Engineer: The site on this AP2 domain-containing protein from Mammaliicoccus sciuri mixes aromatic rings with polar groups on strands and loops, so a binder must cover the rings while compensating for displaced water.

The target is: MKEITLQDGEIIKIDAEDYSKVSPYNWYKCYHRNNRRIRTTIDGKAINLQTFLMKGSTQIIKNNDFRKSNLKIADHNAFRRPSGNSISRYKGVSLDRRANKWVAAINVSGKRHHLGRFTNEDDAGRAYNDAVINLKDGEGFINTIGEDNRAYREHYEITNKKRRRAQEVMA

The starting minibinder is: QKSKREMREFLREAEEFAKELEGLDLGPEAKQYFQNLKGMIKDFRELLAESDDDGEEVNPDYMEMTREEIRLAIIVLRRLLQ

Analyst: Every structure and change in binding here is predicted, and none is measured. The binder faces the site with its second and third helices.

Engineer: What about aspartate in place of Glu50 and glutamate in place of Ala73? Glu50, on helix 2, grazes target His32 and Arg33; Ala73, on helix 3, grazes target Gln7.

Analyst: That is a predicted loss. Glu73 hydrogen-bonds to target Gln7, but binder Glu69 and Leu72 lose their contacts there. The newcomer may displace better interactions, though neither replacement is isolated.

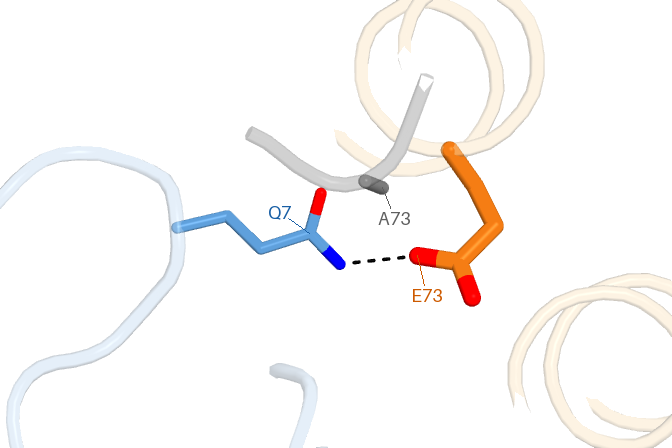
Glutamate in place of Ala73 beside target Gln7, with the old side chain gray, the new one orange and target residues blue. The close-ups each come from a single predicted structure, whose polar contacts are dashed; the discussion ignores those that don't recur across predictions.

Engineer: Next come methionine in place of Tyr33, phenylalanine in place of both Asn36 and Leu72, and glutamine in place of Glu50. Tyr33 meets target Asn26, Asn36 bonds to the target backbone at Asn26 and Thr41, and Leu72 covers target Gln7 and Asp8.

Analyst: The set is predicted to be severely damaging, with no reliable placement of the binder. Phenylalanine cannot make Asn36's side-chain hydrogen bonds, which may contribute.

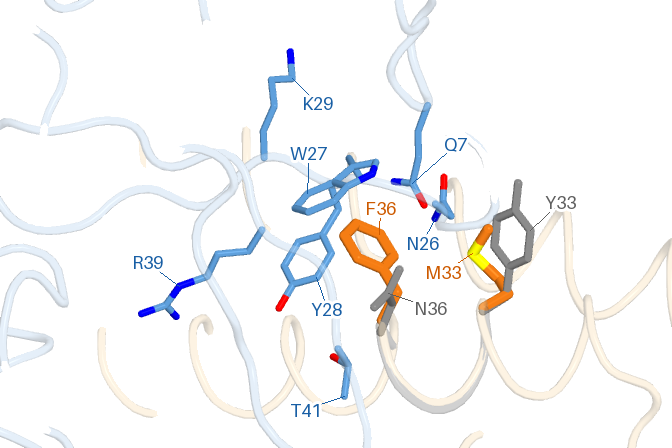
Phenylalanine in place of Asn36 and methionine in place of Tyr33, overlaid on the parent's pose near target Asn26, Tyr28 and Thr41.

Engineer: And leucine in place of Ala73 alone, beside target Gln7?

Analyst: It is predicted to bind far worse. Leu73 rests against Gln7 while binder Leu72 loses that contact, suggesting little room for bulk.

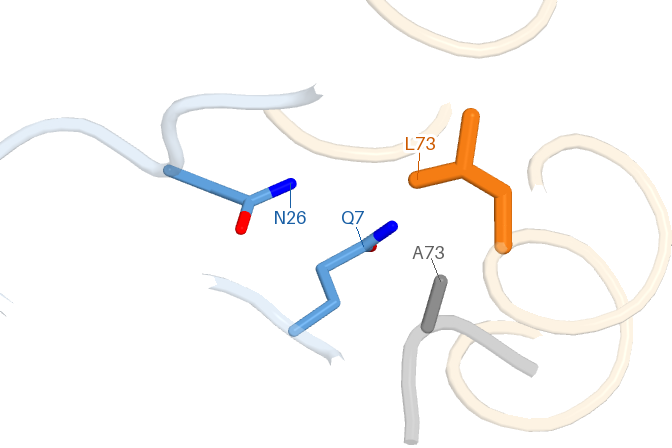
Leucine in place of Ala73, near target Gln7 and Asn26.

Engineer: What of arginine in place of Tyr33, whose ring lies against target Asn26?

Analyst: This is predicted to be advantageous and becomes the parent. Arginine keeps the packing and adds a hydrogen bond to Asn26, probably suiting that amide better.

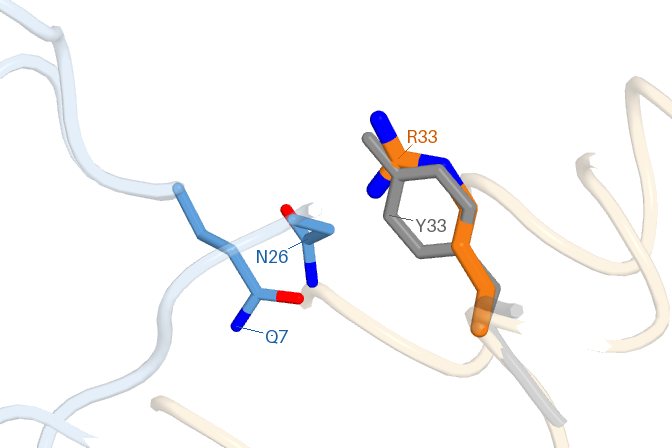
Arginine in place of Tyr33, near target Gln7 and Asn26.

Engineer: Now take histidine in place of Gln32 and phenylalanine in place of Glu57. Gln32 touches target Tyr25 and bonds to target Asn26, Thr40 and Thr41; loop residue Glu57 has no lasting contact.

Analyst: The pair brings a predicted gain and is carried forward. Binder His32 lies against target Tyr25 and Asn26, keeping bonds to Asn26 and Thr40. Phe57 stays unengaged, so histidine's added packing is the likelier cause.

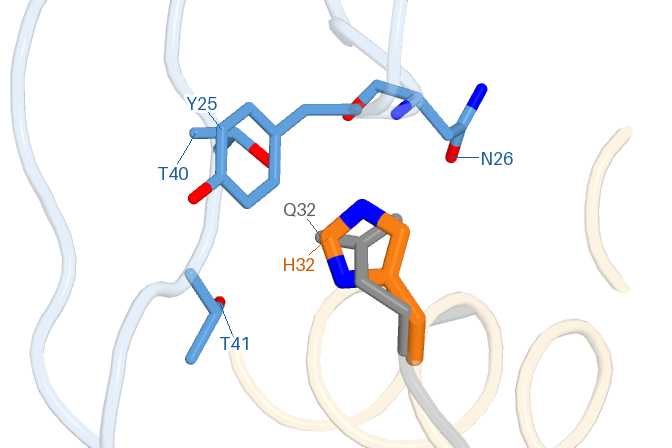
Histidine in place of Gln32, among target Tyr25, Asn26, Thr40 and Thr41.

Engineer: This round has lysine in place of Arg33, arginine in place of Asn36, phenylalanine in place of Met40 and leucine in place of Tyr62. The first three cover target Asn26 and Tyr28; Tyr62 spans target Tyr31 to Arg33.

Analyst: A large loss is predicted, and no convincing complex forms. Larger residues around Tyr28 may disrupt the backbone bonds Asn36 supplies.

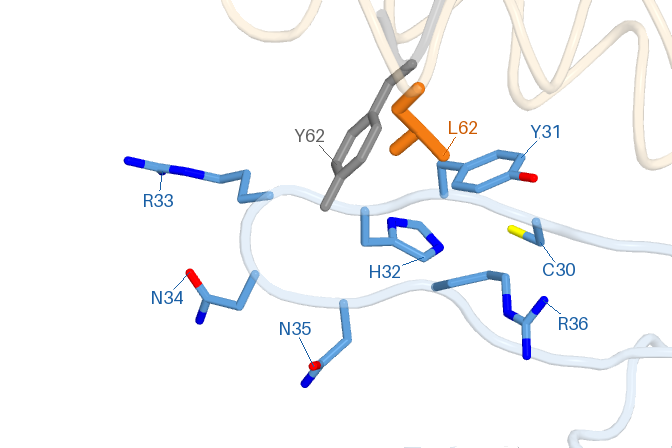
Leucine in place of Tyr62, overlaid on the parent's pose near target Tyr31, His32 and Arg33.

Engineer: How about phenylalanine in place of Leu72 and isoleucine in place of Ala73, facing the target's Gln7 and Asp8 loop?

Analyst: They are predicted to impair binding greatly. Phe72 touches only Asp8, and binder Glu69 leaves target Tyr28, pairing with target Lys29 but nearing Asp8's negative charge. Crowding is a plausible cause.

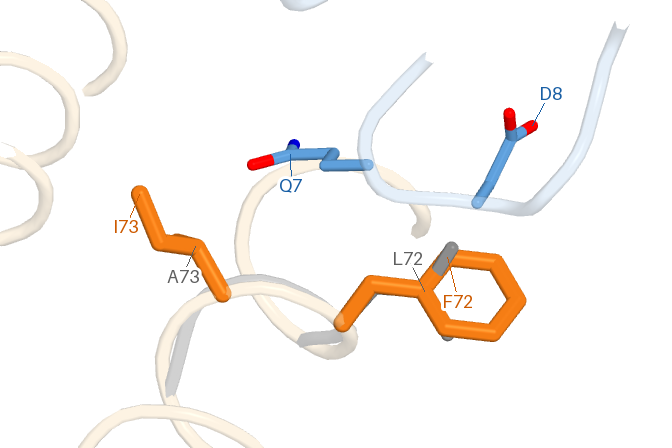
Phenylalanine in place of Leu72 and isoleucine in place of Ala73 near target Gln7 and Asp8, with the parent overlaid on the new pose.

Engineer: And alanine in place of Glu56, a loop residue with no stable contact in this parent?

Analyst: It is predicted to be tolerated, but is not kept. Alanine makes no lasting contact either, so little seems at stake.

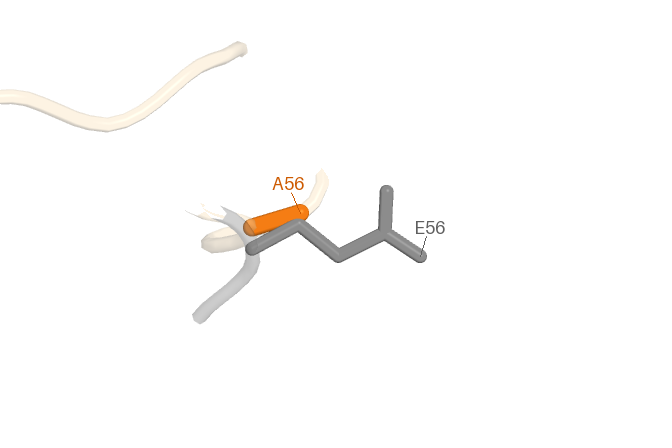
Alanine in place of Glu56, with the parent overlaid on the new pose and no target residue nearby.

Engineer: Consider methionine in place of Leu47, glutamate in place of Asp61, alanine in place of Tyr62 and isoleucine in place of Leu72. Leu47 skims target Tyr31, Asp61 is unengaged, and the others sit as before.

Analyst: Predicted binding is about unchanged, and the parent stays. Ala62 retains only target Tyr31, while Ile72 preserves leucine's contacts. New bonds from binder Asn59 to target Arg33 and Asn34 may offset the missing ring.

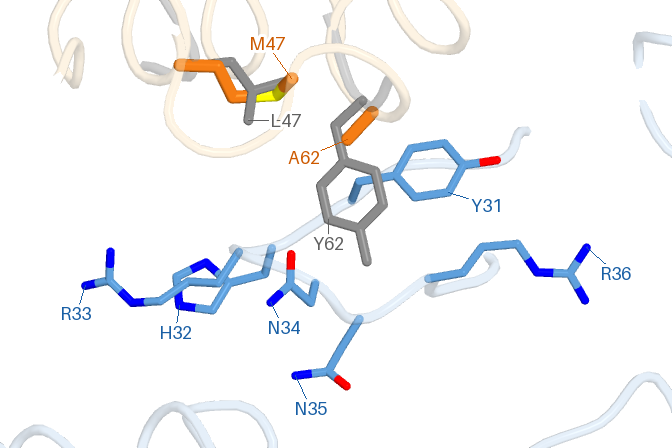
Alanine in place of Tyr62 and methionine in place of Leu47, near target Tyr31 through Asn34.

Engineer: What about lysine in place of Arg33, asparagine in place of Leu47, leucine in place of Tyr62 and threonine in place of Met65? The first contacts target Asn26; the rest border target Tyr31.

Analyst: This variant is predicted to bind much worse. Asn47 bonds to Tyr31's backbone, but Lys33 hardly reaches Asn26, and binder Glu69 loses target Tyr28 and its bond to target Lys29's backbone. Those losses may dominate.

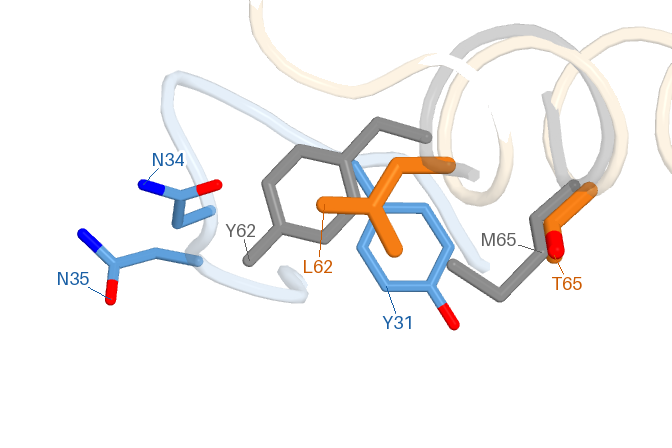
Leucine in place of Tyr62 and threonine in place of Met65 near target Tyr31 and Asn34, with the parent overlaid on the new pose.

Engineer: Then asparagine in place of Glu69, with isoleucine in place of Leu72? Glu69 reaches target Gln7, Tyr28 and Lys29, and Leu72 shares Gln7.

Analyst: The predicted loss is large. Asn69 keeps the bonds involving backbone but loses the packing and the side-chain bond to Gln7. Ile72 holds its contacts, so this parent may depend on glutamate's reach.

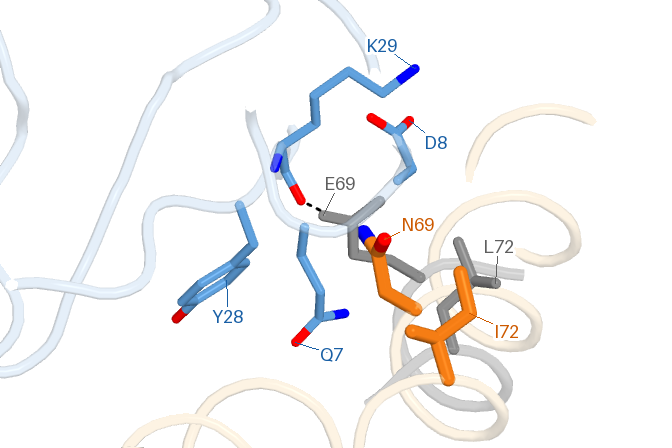
Asparagine in place of Glu69 and isoleucine in place of Leu72, near target Gln7, Asp8, Tyr28 and Lys29.

Engineer: Next are leucine in place of Gln35, serine in place of Asn36, isoleucine in place of Asp43 and glutamine in place of Leu72. Gln35 and Asn36 meet target Thr41, Asp43 target Cys30, and Leu72 the target's Gln7 loop.

Analyst: These are predicted to be highly damaging, leaving the binder's position uncertain. Serine may be too short to bridge the target backbone, though any of the four could contribute.

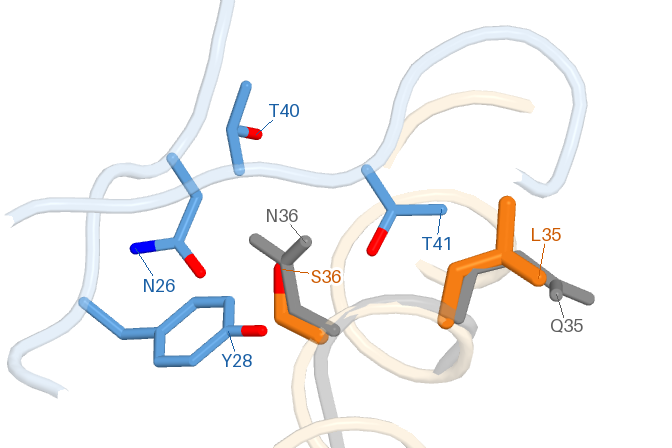
Serine in place of Asn36 and leucine in place of Gln35, overlaid on the parent's pose near target Asn26, Tyr28 and Thr41.

Engineer: Suppose we have glutamine in place of both Arg33 and Leu72, arginine in place of Tyr62 and aspartate in place of Glu69. Their target partners include Asn26, Asp8, Tyr31 and Lys29, respectively.

Analyst: That is predicted to impair binding severely. No trustworthy arrangement emerges, so contacts cannot identify the cause.

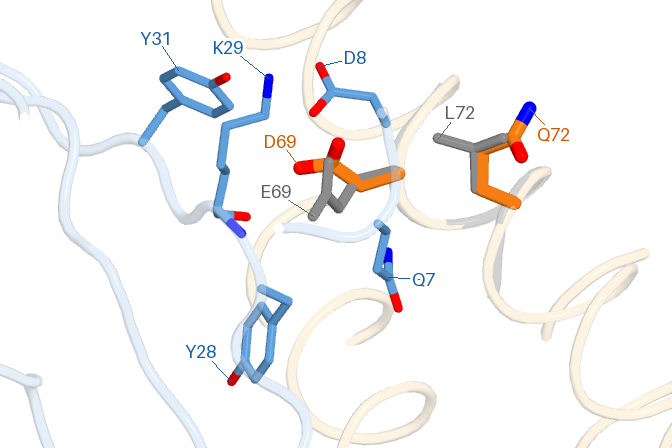
Aspartate in place of Glu69 and glutamine in place of Leu72, overlaid on the parent's pose near target Gln7, Asp8 and Lys29.

Engineer: Along helix 2, what of asparagine in place of Arg33, glutamine in place of Glu46, phenylalanine in place of Leu47 and proline in place of Glu50? Only Arg33 makes firm contact, with target Asn26.

Analyst: The result is a large predicted loss. Asn33 bonds to Asn26 without packing against it, and binder Asn36 loses a bond there. Proline may also distort the helix.

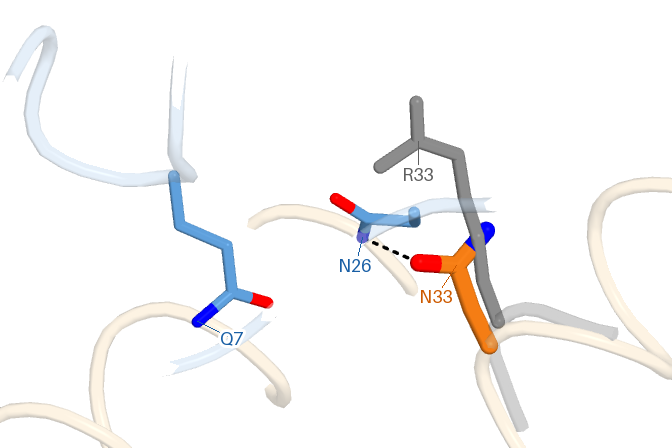
Asparagine in place of Arg33, near target Gln7 and Asn26.

Engineer: Now take alanine in place of Gly39, glutamine in place of Leu47, glutamate in place of Tyr62 and asparagine in place of Thr66. Gly39 brushes target Tyr28; Leu47 and Thr66 brush target Tyr31, which Tyr62 covers.

Analyst: Together they are predicted to improve binding, giving a new parent. The binder shifts: Gln47 and Asn66 bond to the target backbone at Tyr31, and Glu62 to its backbone at Arg33 and Asn34. Satisfying those groups probably helps, though no single replacement earns the credit.

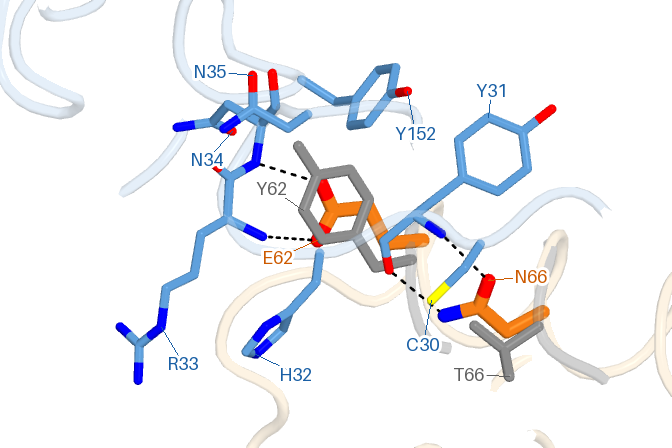
Glutamate in place of Tyr62 and asparagine in place of Thr66 near target Tyr31 through Asn34, with the old parent overlaid on the new pose.

Engineer: On helix 3, what about glutamate in place of Asp61, isoleucine in place of both Leu72 and Val76, and glycine in place of Ala73? Leu72 and Ala73 adjoin target Gln7; the others lack steady partners.

Analyst: This design is predicted to bind better and takes over as parent. With another shift, Ile76 joins Ile72 against Gln7, and binder Glu69 packs against target Gln7 and Tyr28, though losing a salt bridge to target Lys29. Glycine may allow the closer fit.

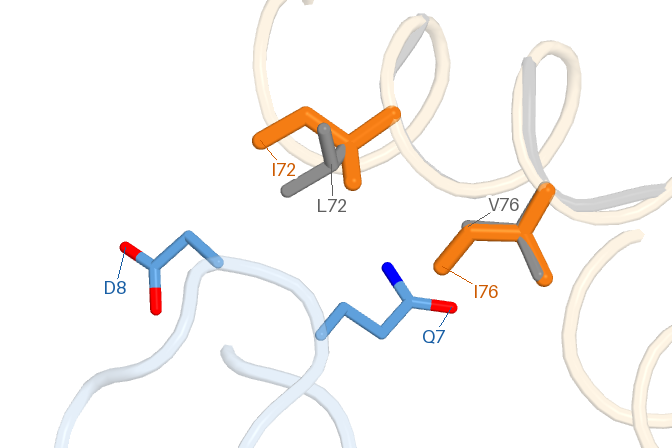
Isoleucine in place of both Leu72 and Val76, beside target Gln7 and Asp8.

Engineer: And alanine in place of Asp53, Glu64 and Met65, with asparagine in place of Glu69? The first two are unengaged, Met65 touches target Tyr31, and Glu69 sits as just described.

Analyst: They are predicted to be tolerated, and the parent stays. Ala65 still touches Tyr31; Asn69 keeps the backbone bonds and packs against target Lys29. Perhaps the added bonds around Tyr31 now cushion the shorter side chain.

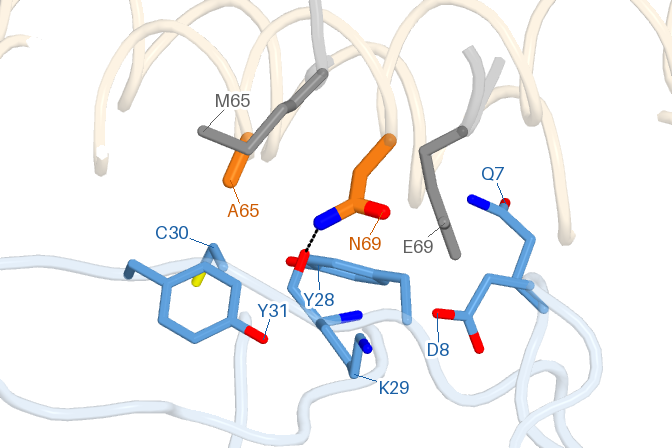
Asparagine in place of Glu69 and alanine in place of Met65, near target Gln7, Lys29 and Tyr31.

Engineer: Which design is best overall?

Analyst: The parent from round sixteen, predicted to bind far better than the start: QKSKREMREFLREAEEFAKELEGLDLGPEAKHRFQNLKAMIKDFREQLAESDDDGEFVNPEEMEMNREEIRIGIIILRRLLQ

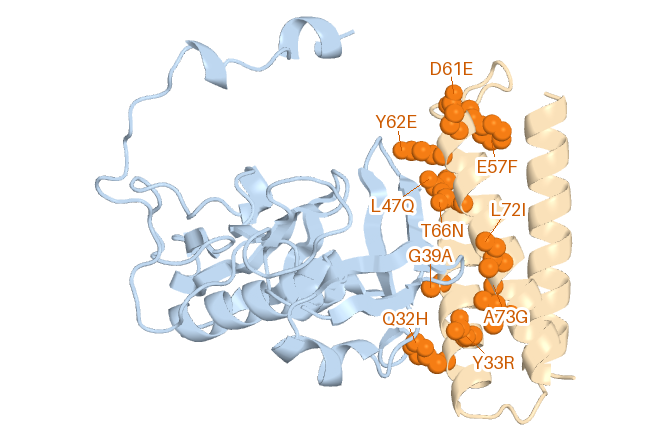
The final complex, with the target pale blue, the binder pale orange and side chains differing from the start as orange spheres.

Engineer: What does this target want from a binder?

Analyst: On helix 2, the predictions favor His32 and Arg33 packing and hydrogen-bonding around target Asn26, Asn36 bridging the target backbone, and Met40 against target Tyr28. They favor polar Gln47, Glu62 and Asn66 as partners for the target backbone from Tyr31 to Asn34. Around target Gln7, they favor Glu69, aliphatic residues at binder positions 72 and 76, and a tiny one at 73.

They disfavor bulk at 73 and every tested combination that removes binder Asn36 or Arg33, although neither removal is isolated. Shortening Glu69 appears affordable only when the rest of the interface is well supported.